The target was a beta-1,6-N-acetylglucosaminyltransferase sequence from Klebsiella pneumoniae: MKKIFCITCHKISNALSITVEYLSSFSENTILIHVDKKSKIEGFYNLLHFNKDNVVFIPDRIDVTWGTYSQIQASLNLFNKALEYDFDYLFYCQEMISHAYQMNKLMCN

The starting binder was a nanobody: QVQLVESGGALVQPGGSLRLSCAASGFTLYYYELRWYRQAPGKEREWVAGMIIRDDFTSYEDSVKGRFTISRDDARNTVYLQMNSLKPEDTAVYYCNVPGFGNYWGQGTQVTVSS

Backbone model:
Amino acid sequence: MKKIFCITCHKISNALSITVEYLSSFSENTILIHVDKKSKIEGFYNLLHFNKDNVVFIPDRIDVTWGTYSQIQASLNLFNKALEYDFDYLFYCQEMISHAYQMNKLMCN
Amino acid sequence: QVQLVESGGALVQPGGSLRLSCAASGFTLYYYELRWYRQAPGKEREWVAGMIIRDDFTSYEDSVKGRFTISRDDARNTVYLQMNSLKPEDTAVYYCNVPGFGNYWGQGTQVTVSS
């Protein structure tokens, strides 16, 4: 089954790195990443795409301001890019922090 | 029908320059990310440089930064890798790649840096 995982991010985190490494280990998965336009994307390349040709950075990056339409625009750009692919399922992944364990994790739907 | 073709690989002396080309057919590069990889004999393929073409963003592996430059020609649907100040350790087969679904690769072009 072909799955697409759409991820928005603005900073490098352990949750992002662990999640992308895990999801990209399945060759049928495609991981589409939107890096906030404010962020320097070079570090994300070094961390996330390393020898992983199913990890893809989308070119239409949005300068995301929390609490504005720009959050929706970033997601829409990811979804529009995903439509270029043949897939059975599409997931949108968000970062959550568990206070009980002081852990960052991504929740995908 | 979809194809990536690399060209421009050659034998060159240390300190020399080469320009590699990656020409695409069957799709328009502008809407995609393009990466350059290289593979020396007996080694794993390694990432060299990448471009988010529409964004005009480029990124380089540390050992080639300042020596290699990606550029593009949208009218010819082609991306270039300008390689300056070549060193023997740059000897490899160079591949262009468009990642994601489809995951297109060229056949590779041989670069040899030797005196």

The site combined a helical stretch of the target (I41, E42, Y45, H49), a loop and strand (K52 to F57), and a second loop (P59, D60, R61), with K81, E84 and Y85 to one side. At the start, the binder's CDR2 lay against the helical stretch and second loop, CDR1 reached the strand, and CDR3 met target D53. Residues are numbered sequentially along each chain, not by an antibody scheme. Every structure and every effect on binding here was computed, not measured.

The first mutant, G100->Q, was predicted to reduce affinity relative to the starting design. Binder G100, in CDR3, had made a backbone-to-backbone hydrogen bond with target D53, and the mutant could not be placed with confidence. Glycine allows close approaches and unusual backbone angles, either of which this spot may have needed.

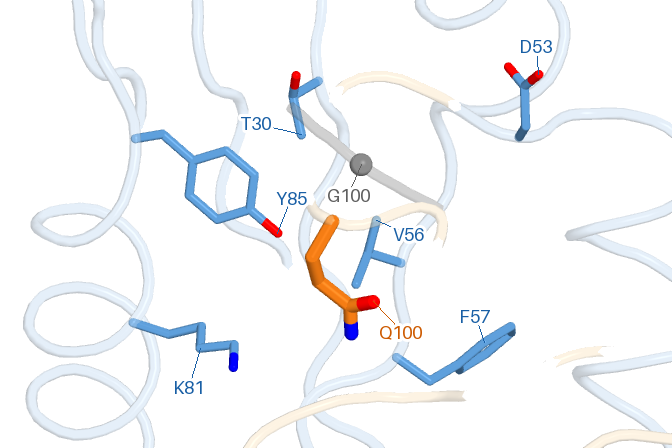
G100->Q overlaid on the earlier pose near target D53, V56 and Y85, with the old side chain gray, the new one orange and target residues blue. The close-ups each come from a single predicted structure, whose polar contacts are dashed; the description keeps to bonds found in a majority of the models.

With I52->W + R54->K + F101->W, the binder was expected to hold the target more loosely. In CDR2, I52 had rested on target Y45 and P59, and R54 had formed a salt bridge with target D60, while F101 in CDR3 only grazed target Y85. Tryptophan might have crowded the interface, but no reliable pose emerged and the three effects could not be separated.

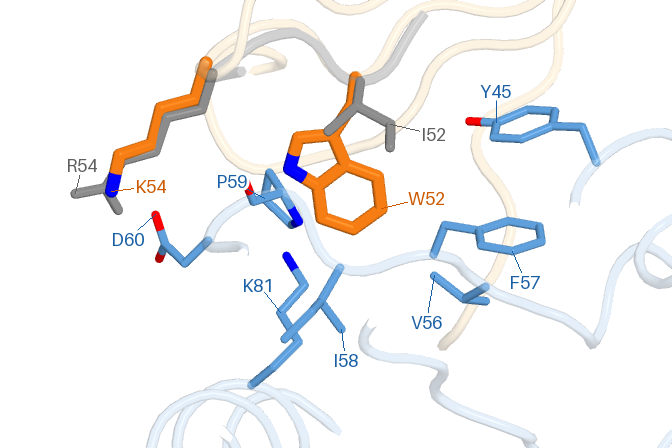
I52->W + R54->K overlaid on the earlier pose near target Y45, P59 and D60.

For Y31->I + Y32->A + F57->R, predicted binding decreased, again with an uncertain pose. The two CDR1 tyrosines had offered only a backbone hydrogen bond to target K81 and glancing contacts. Binder F57, in CDR2, had covered target I41, E42 and Y45, so trading its ring for a flexible, charged chain was a plausible cause.

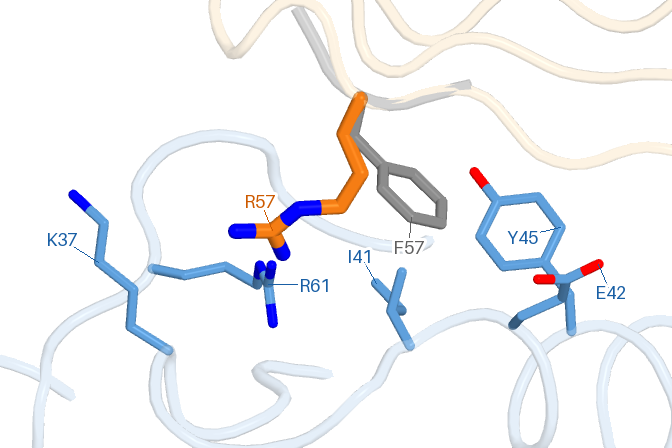
F57->R overlaid on the earlier pose near target I41, E42 and Y45.

Taken as a pair, E33->D + N97->K appeared to favor binding in the model, and became the running best. In CDR3, N97 had only brushed target D53, whereas lysine reached it with an opposite charge and made a salt bridge. In CDR1, the shorter D33 gave up the hydrogen bonds E33 had made to target Y45 and the target F57 backbone. The pose also shifted, bringing binder I52 and S59 onto target F50. The salt bridge was an appealing explanation, though neither change was tested alone.

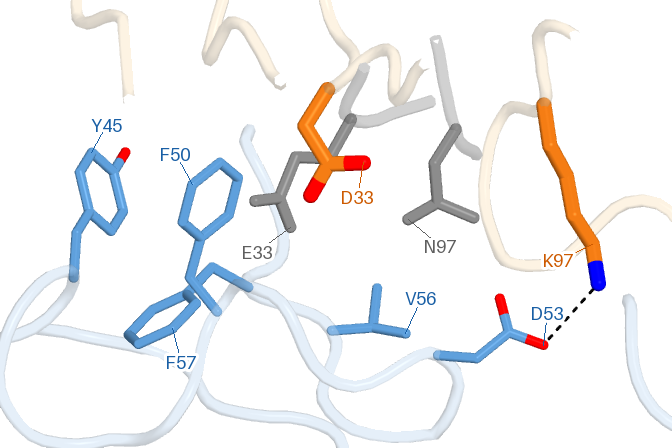
E33->D + N97->K with target Y45, F50, D53 and F57.

F57->G + G100->S fell far behind the running best in predicted binding and had no dependable pose. It stripped away the binder ring lying on target E42 and Y45, and added a side chain at G100, whose backbone was then hydrogen-bonded to target Y85. Either could have destabilized the fit.

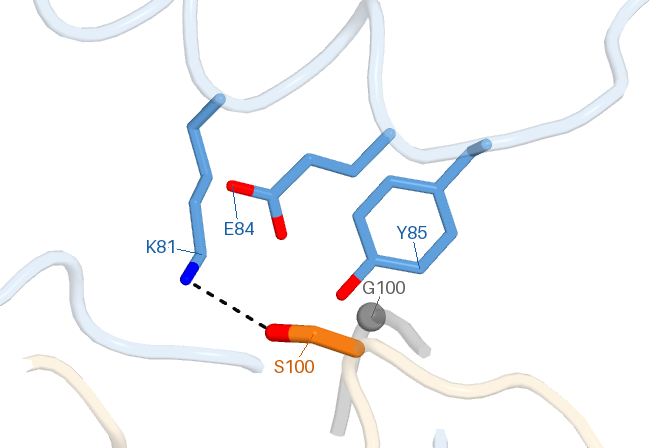
G100->S with target K81, E84 and Y85.

The binder carrying R35->Y + F57->S + F101->L was also predicted to do much worse, and its placement was unresolved. R35, in CDR1, had hydrogen-bonded to the backbone of target F50, K52 and V55. Arginine can donate to several carbonyls at once, which tyrosine cannot. The F57 ring was lost as well, while F101 had little contact to lose.

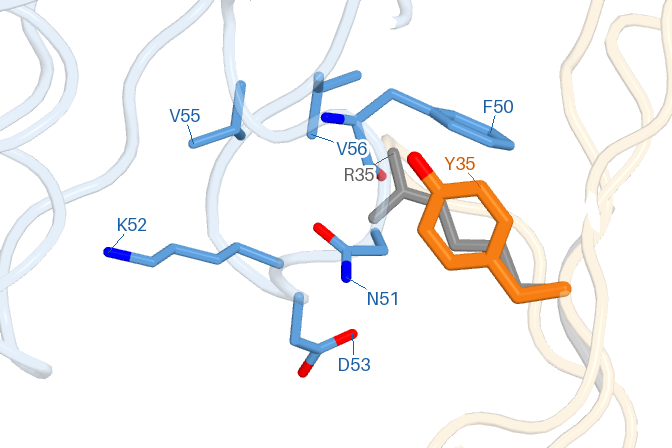
R35->Y overlaid on the earlier pose near target F50, K52 and V55.

Y31->D was predicted to enhance affinity and was carried forward. The tyrosine had only skimmed target P59, and the aspartate lightly touched both P59 and K81. A negative charge near that lysine may have helped, although no salt bridge formed. The clearer differences were in CDR2, which moved off target F50: binder D55 paired with target R61, F57 reached target I41, and S59 settled on target Y45.

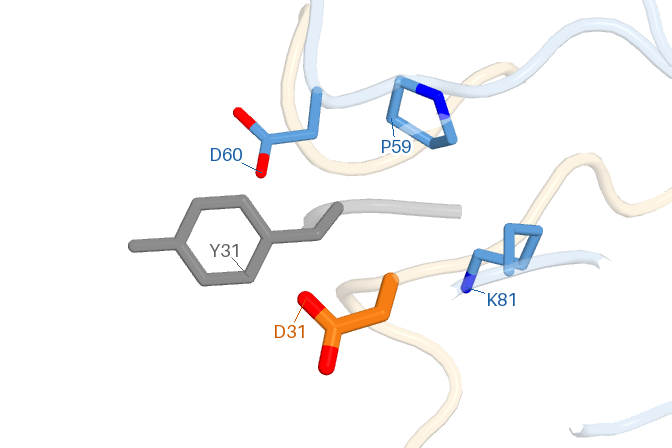
Y31->D with target P59, D60 and K81.

Once F57->H + G100->R was introduced, modelled binding became far weaker, with no trustworthy pose. Histidine put a smaller, more polar ring where binder F57 had covered target I41, E42 and Y45. Arginine might seem a good partner for target D53, but G100 had bonded to that residue through the backbone, where a long side chain may not have fitted.

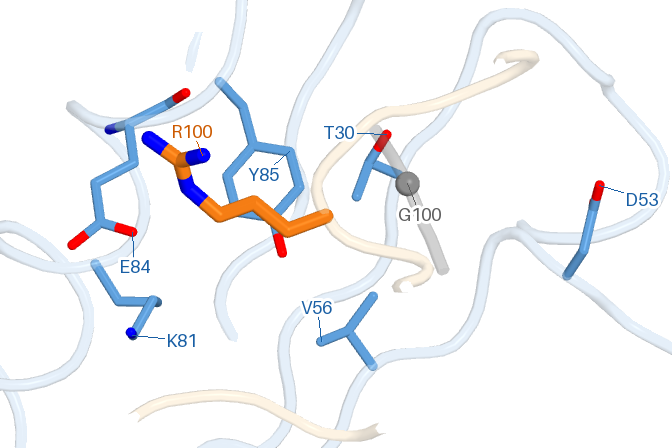
F57->H + G100->R is represented by G100->R, overlaid on the earlier pose near target D53, V56 and Y85.

For G50->S, the computed effect was a decrease in binding. This CDR2 glycine had hardly met target Y45, while serine pressed against it and added a hydrogen bond. The contacts did not explain the loss, and an extra hydrogen bond was evidently no guarantee of a better design.

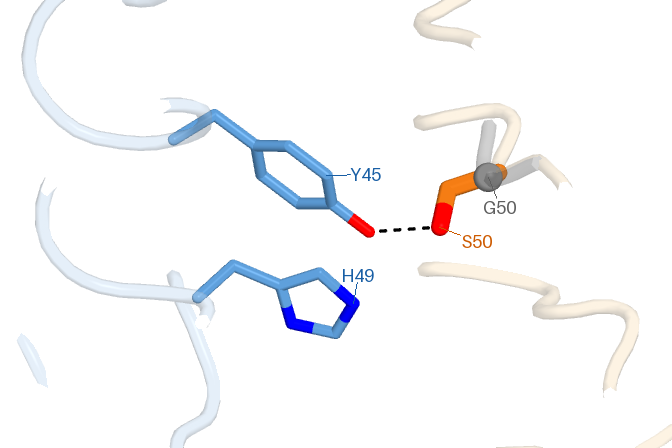
G50->S with target Y45 and H49.

On its own, R35->L appeared to disfavor binding in the model. Leucine made contact with target F50 and D53, but could not replace the arginine's hydrogen bonds to the backbone of target K52 and V55. Binder F57 and S59 also drifted onto target F50, and the bridge from binder D55 to target R61 broke. This suggested that the target's loop and strand needed a hydrogen-bond donor more than a greasy neighbor.

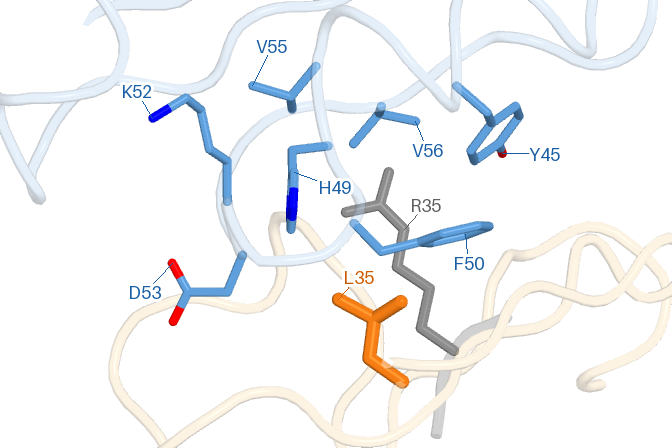
R35->L with target F50, K52, D53 and V55.

F57->Y + S59->M trailed the running best in predicted affinity. Tyrosine stayed on target E42 and Y45 but lost I41. Methionine lay against target Y45 and F50, at the price of the serine's hydrogen bond to target N46, and the salt bridge to target R61 disappeared. The added bulk may have nudged CDR2 out of place.

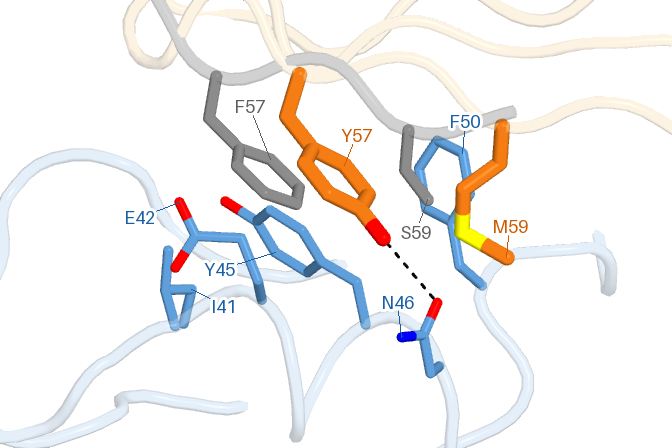
F57->Y + S59->M with target I41, E42, Y45, N46 and F50.

The mutant with Y32->S + D33->P was expected to bind far less well than the running best. By then, binder Y32 was lying against target E84 and hydrogen-bonding to it, and D33 was bonded to target Y45. Both replacements contacted only target P59, the serine faintly. New hydrogen bonds elsewhere apparently did not make up for these losses, or for binder S59 leaving target Y45 and N46.

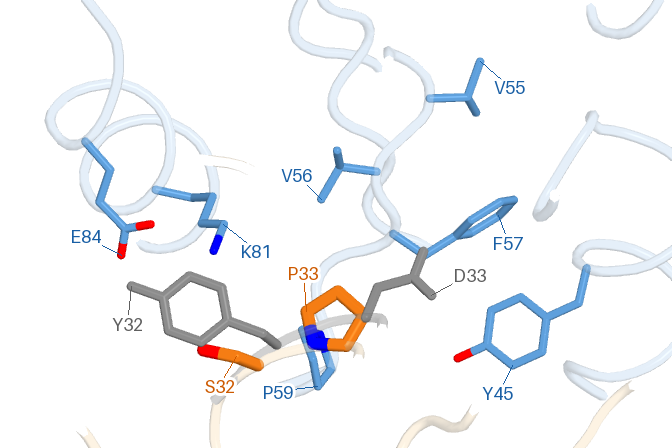
Y32->S + D33->P with target Y45, P59 and E84.

F101->H was predicted to reduce affinity. The phenylalanine had come to rest on target Y85, whereas histidine left it and just reached target E84. Contacts with target I41, Y45 and D53 thinned too. The surface of Y85 seemed to prefer a nonpolar partner.

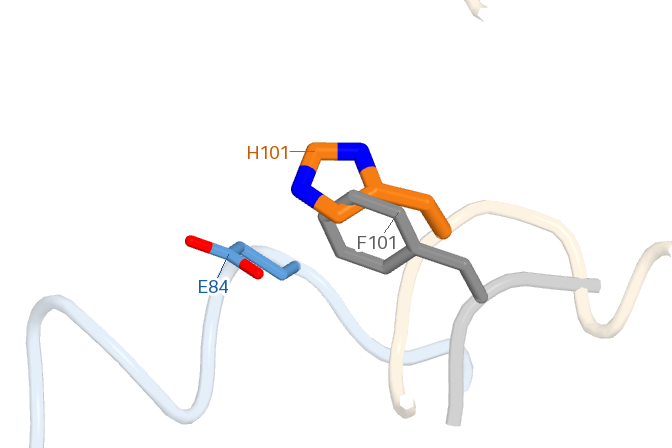
F101->H near target E84, with the old binder overlaid on the new pose.

With P99->A, the modelled binder held the target more tightly, and this became the running best. The CDR3 proline had leaned on target D53. Alanine sat against target V56 instead and kept the backbone hydrogen bond to target Y85. Binder K97 also regained its salt bridge with D53, which had lapsed in the previous best. A methyl group suited the valine, and removing the proline ring may have let the loop settle.

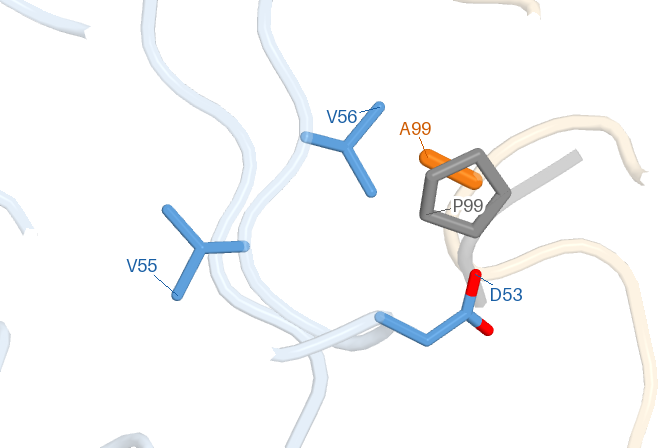
P99->A with target D53, V55 and V56.

For L34->F + F101->P + N103->G, predicted binding increased, and all three changes were kept. P101 stayed on target Y85 and added contact with target T30, in keeping with a nonpolar preference there. Binder positions 34 and 103 had no lasting target contact before or after, but could have affected the binder's own shape, so the credit could not go to proline alone.

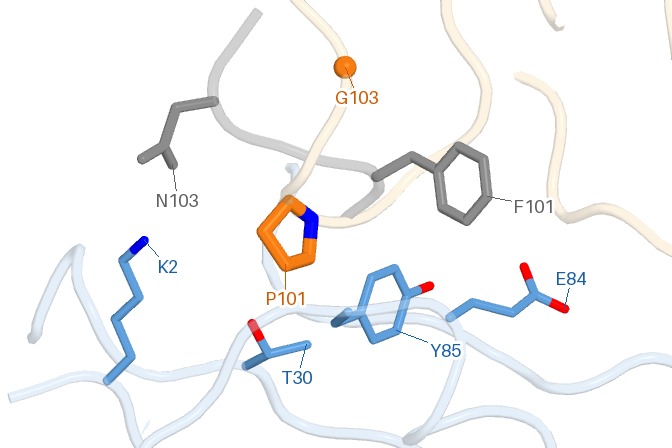
F101->P + N103->G with target T30, E84 and Y85.

By itself, D33->S appeared to disfavor binding strongly in the model. The aspartate had been hydrogen-bonding to the backbone of target F57, while serine made only faint contact with target F50 and P59. Binder W47, in the framework, left target Y45 and H49 for F50, and R35 lost its bond to Y45. Serine probably lacked the reach and charge to hold this arrangement together.

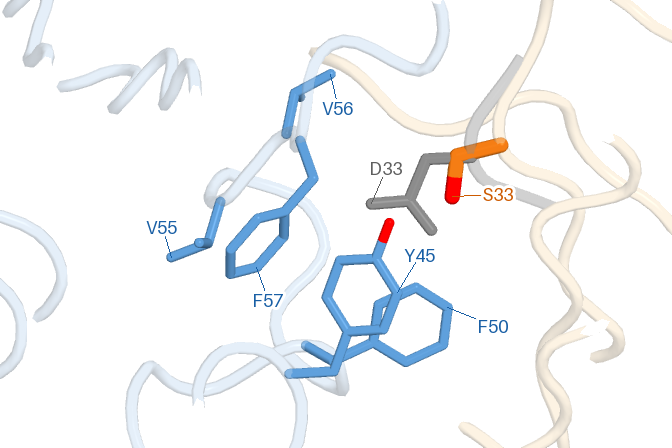
D33->S with target Y45, F50 and F57.

S59->K + P101->R landed far below the running best in computed binding. Lysine bonded to the backbone of target N46 and lay on F50 rather than Y45. Arginine exchanged the proline's contacts with target T30 and Y85 for a salt bridge with E84. The pose shifted, breaking hydrogen bonds from binder D33, R35 and Y37. The new charge pair at the edge apparently could not repay that disruption at the center.

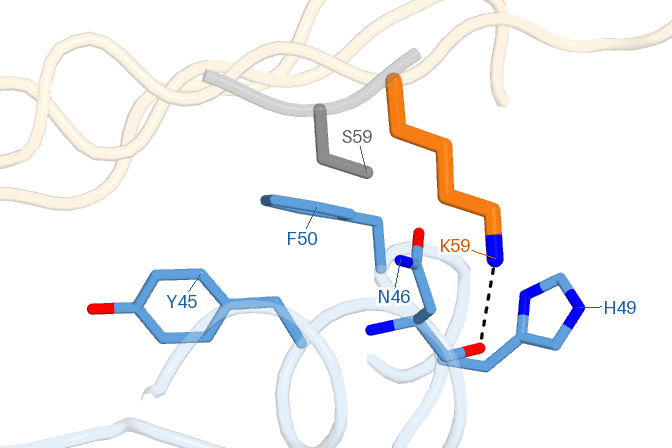
S59->K with target Y45, N46 and F50.

The binder carrying A99->Y + P101->Q was predicted to be much weaker than the running best. Tyrosine lost the alanine's contact with target V56, and glutamine left target T30 and Y85, so both ended up merely skimming the area around target E84. Binder Y37 and K97 also loosened their hold on target D53. The larger side chains probably kept CDR3 from lying close.

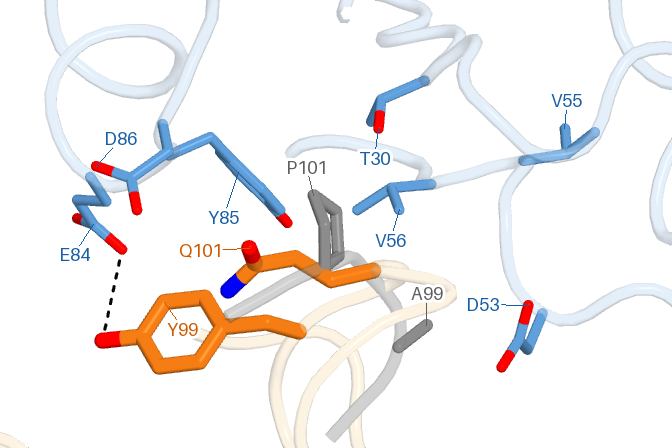
A99->Y + P101->Q with target T30, D53, V56, E84 and Y85.

R54->G was predicted to lower affinity. The arginine had lain along target P59 and D60 and formed a salt bridge with D60, and glycine kept no stable contact. Binder Y37 also let go of target D53. Both the length and the charge of the arginine were likely useful.

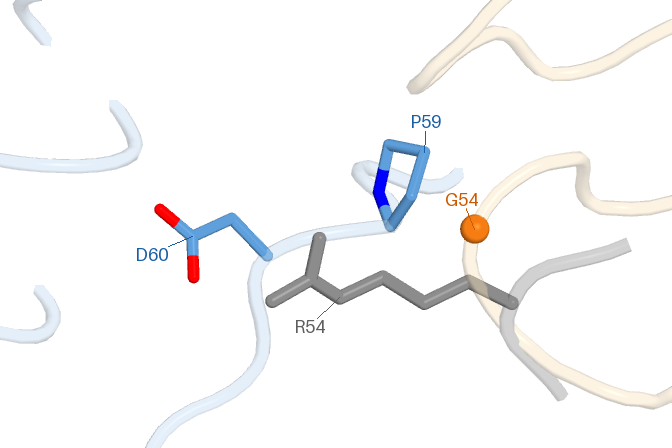
R54->G with target P59 and D60.

The best design overall carried Y31->D + E33->D + L34->F + N97->K + P99->A + F101->P + N103->G. It was predicted to bind far better than the start, with a confidently modelled interface.

Its sequence was: QVQLVESGGALVQPGGSLRLSCAASGFTLYDYDFRWYRQAPGKEREWVAGMIIRDDFTSYEDSVKGRFTISRDDARNTVYLQMNSLKPEDTAVYYCKVAGPGGYWGQGTQVTVSS

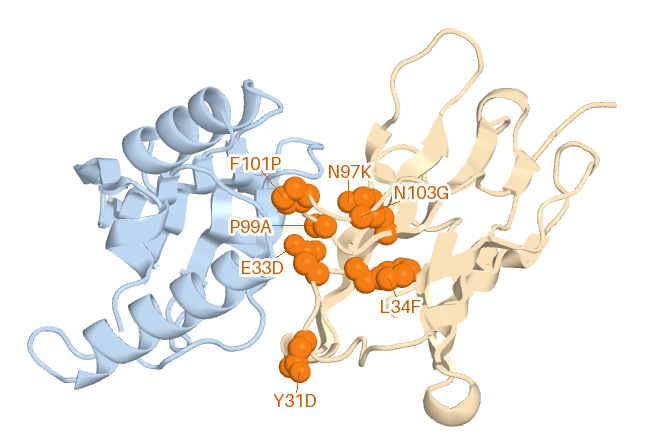
The final complex, with the target pale blue, the binder pale orange and side chains that differ from the start as orange spheres.

The predictions favored a binder that covered target Y45 and its neighbors with nonpolar side chains at W47, I52 and F57, keeping a small polar S59 to meet target N46. They favored hydrogen bonds to the target's backbone from R35 and D33, each of which was costly to replace alone. Charges were matched by binder R54 with target D60, D55 with target R61, and K97 with target D53, which the framework's Y37 and W105 also flanked. CDR3 did best when compact, with alanine at 99 against target V56, glycine at 100 for backbone contact with target D53, and a nonpolar residue at 101 on target Y85. At the edge, aspartate was preferred to tyrosine at binder position 31.

The predictions argued against adding side chains at binder G50 or G100, and against polar residues at 101. Replacing binder F57 or enlarging positions 59 and 99 also fared poorly, though those changes were only tried alongside others. Several weaker mutants gained a hydrogen bond, a salt bridge or contact with target F50, so the predictions favored new contacts only when the hold on target Y45, D53 and the strand backbone was preserved.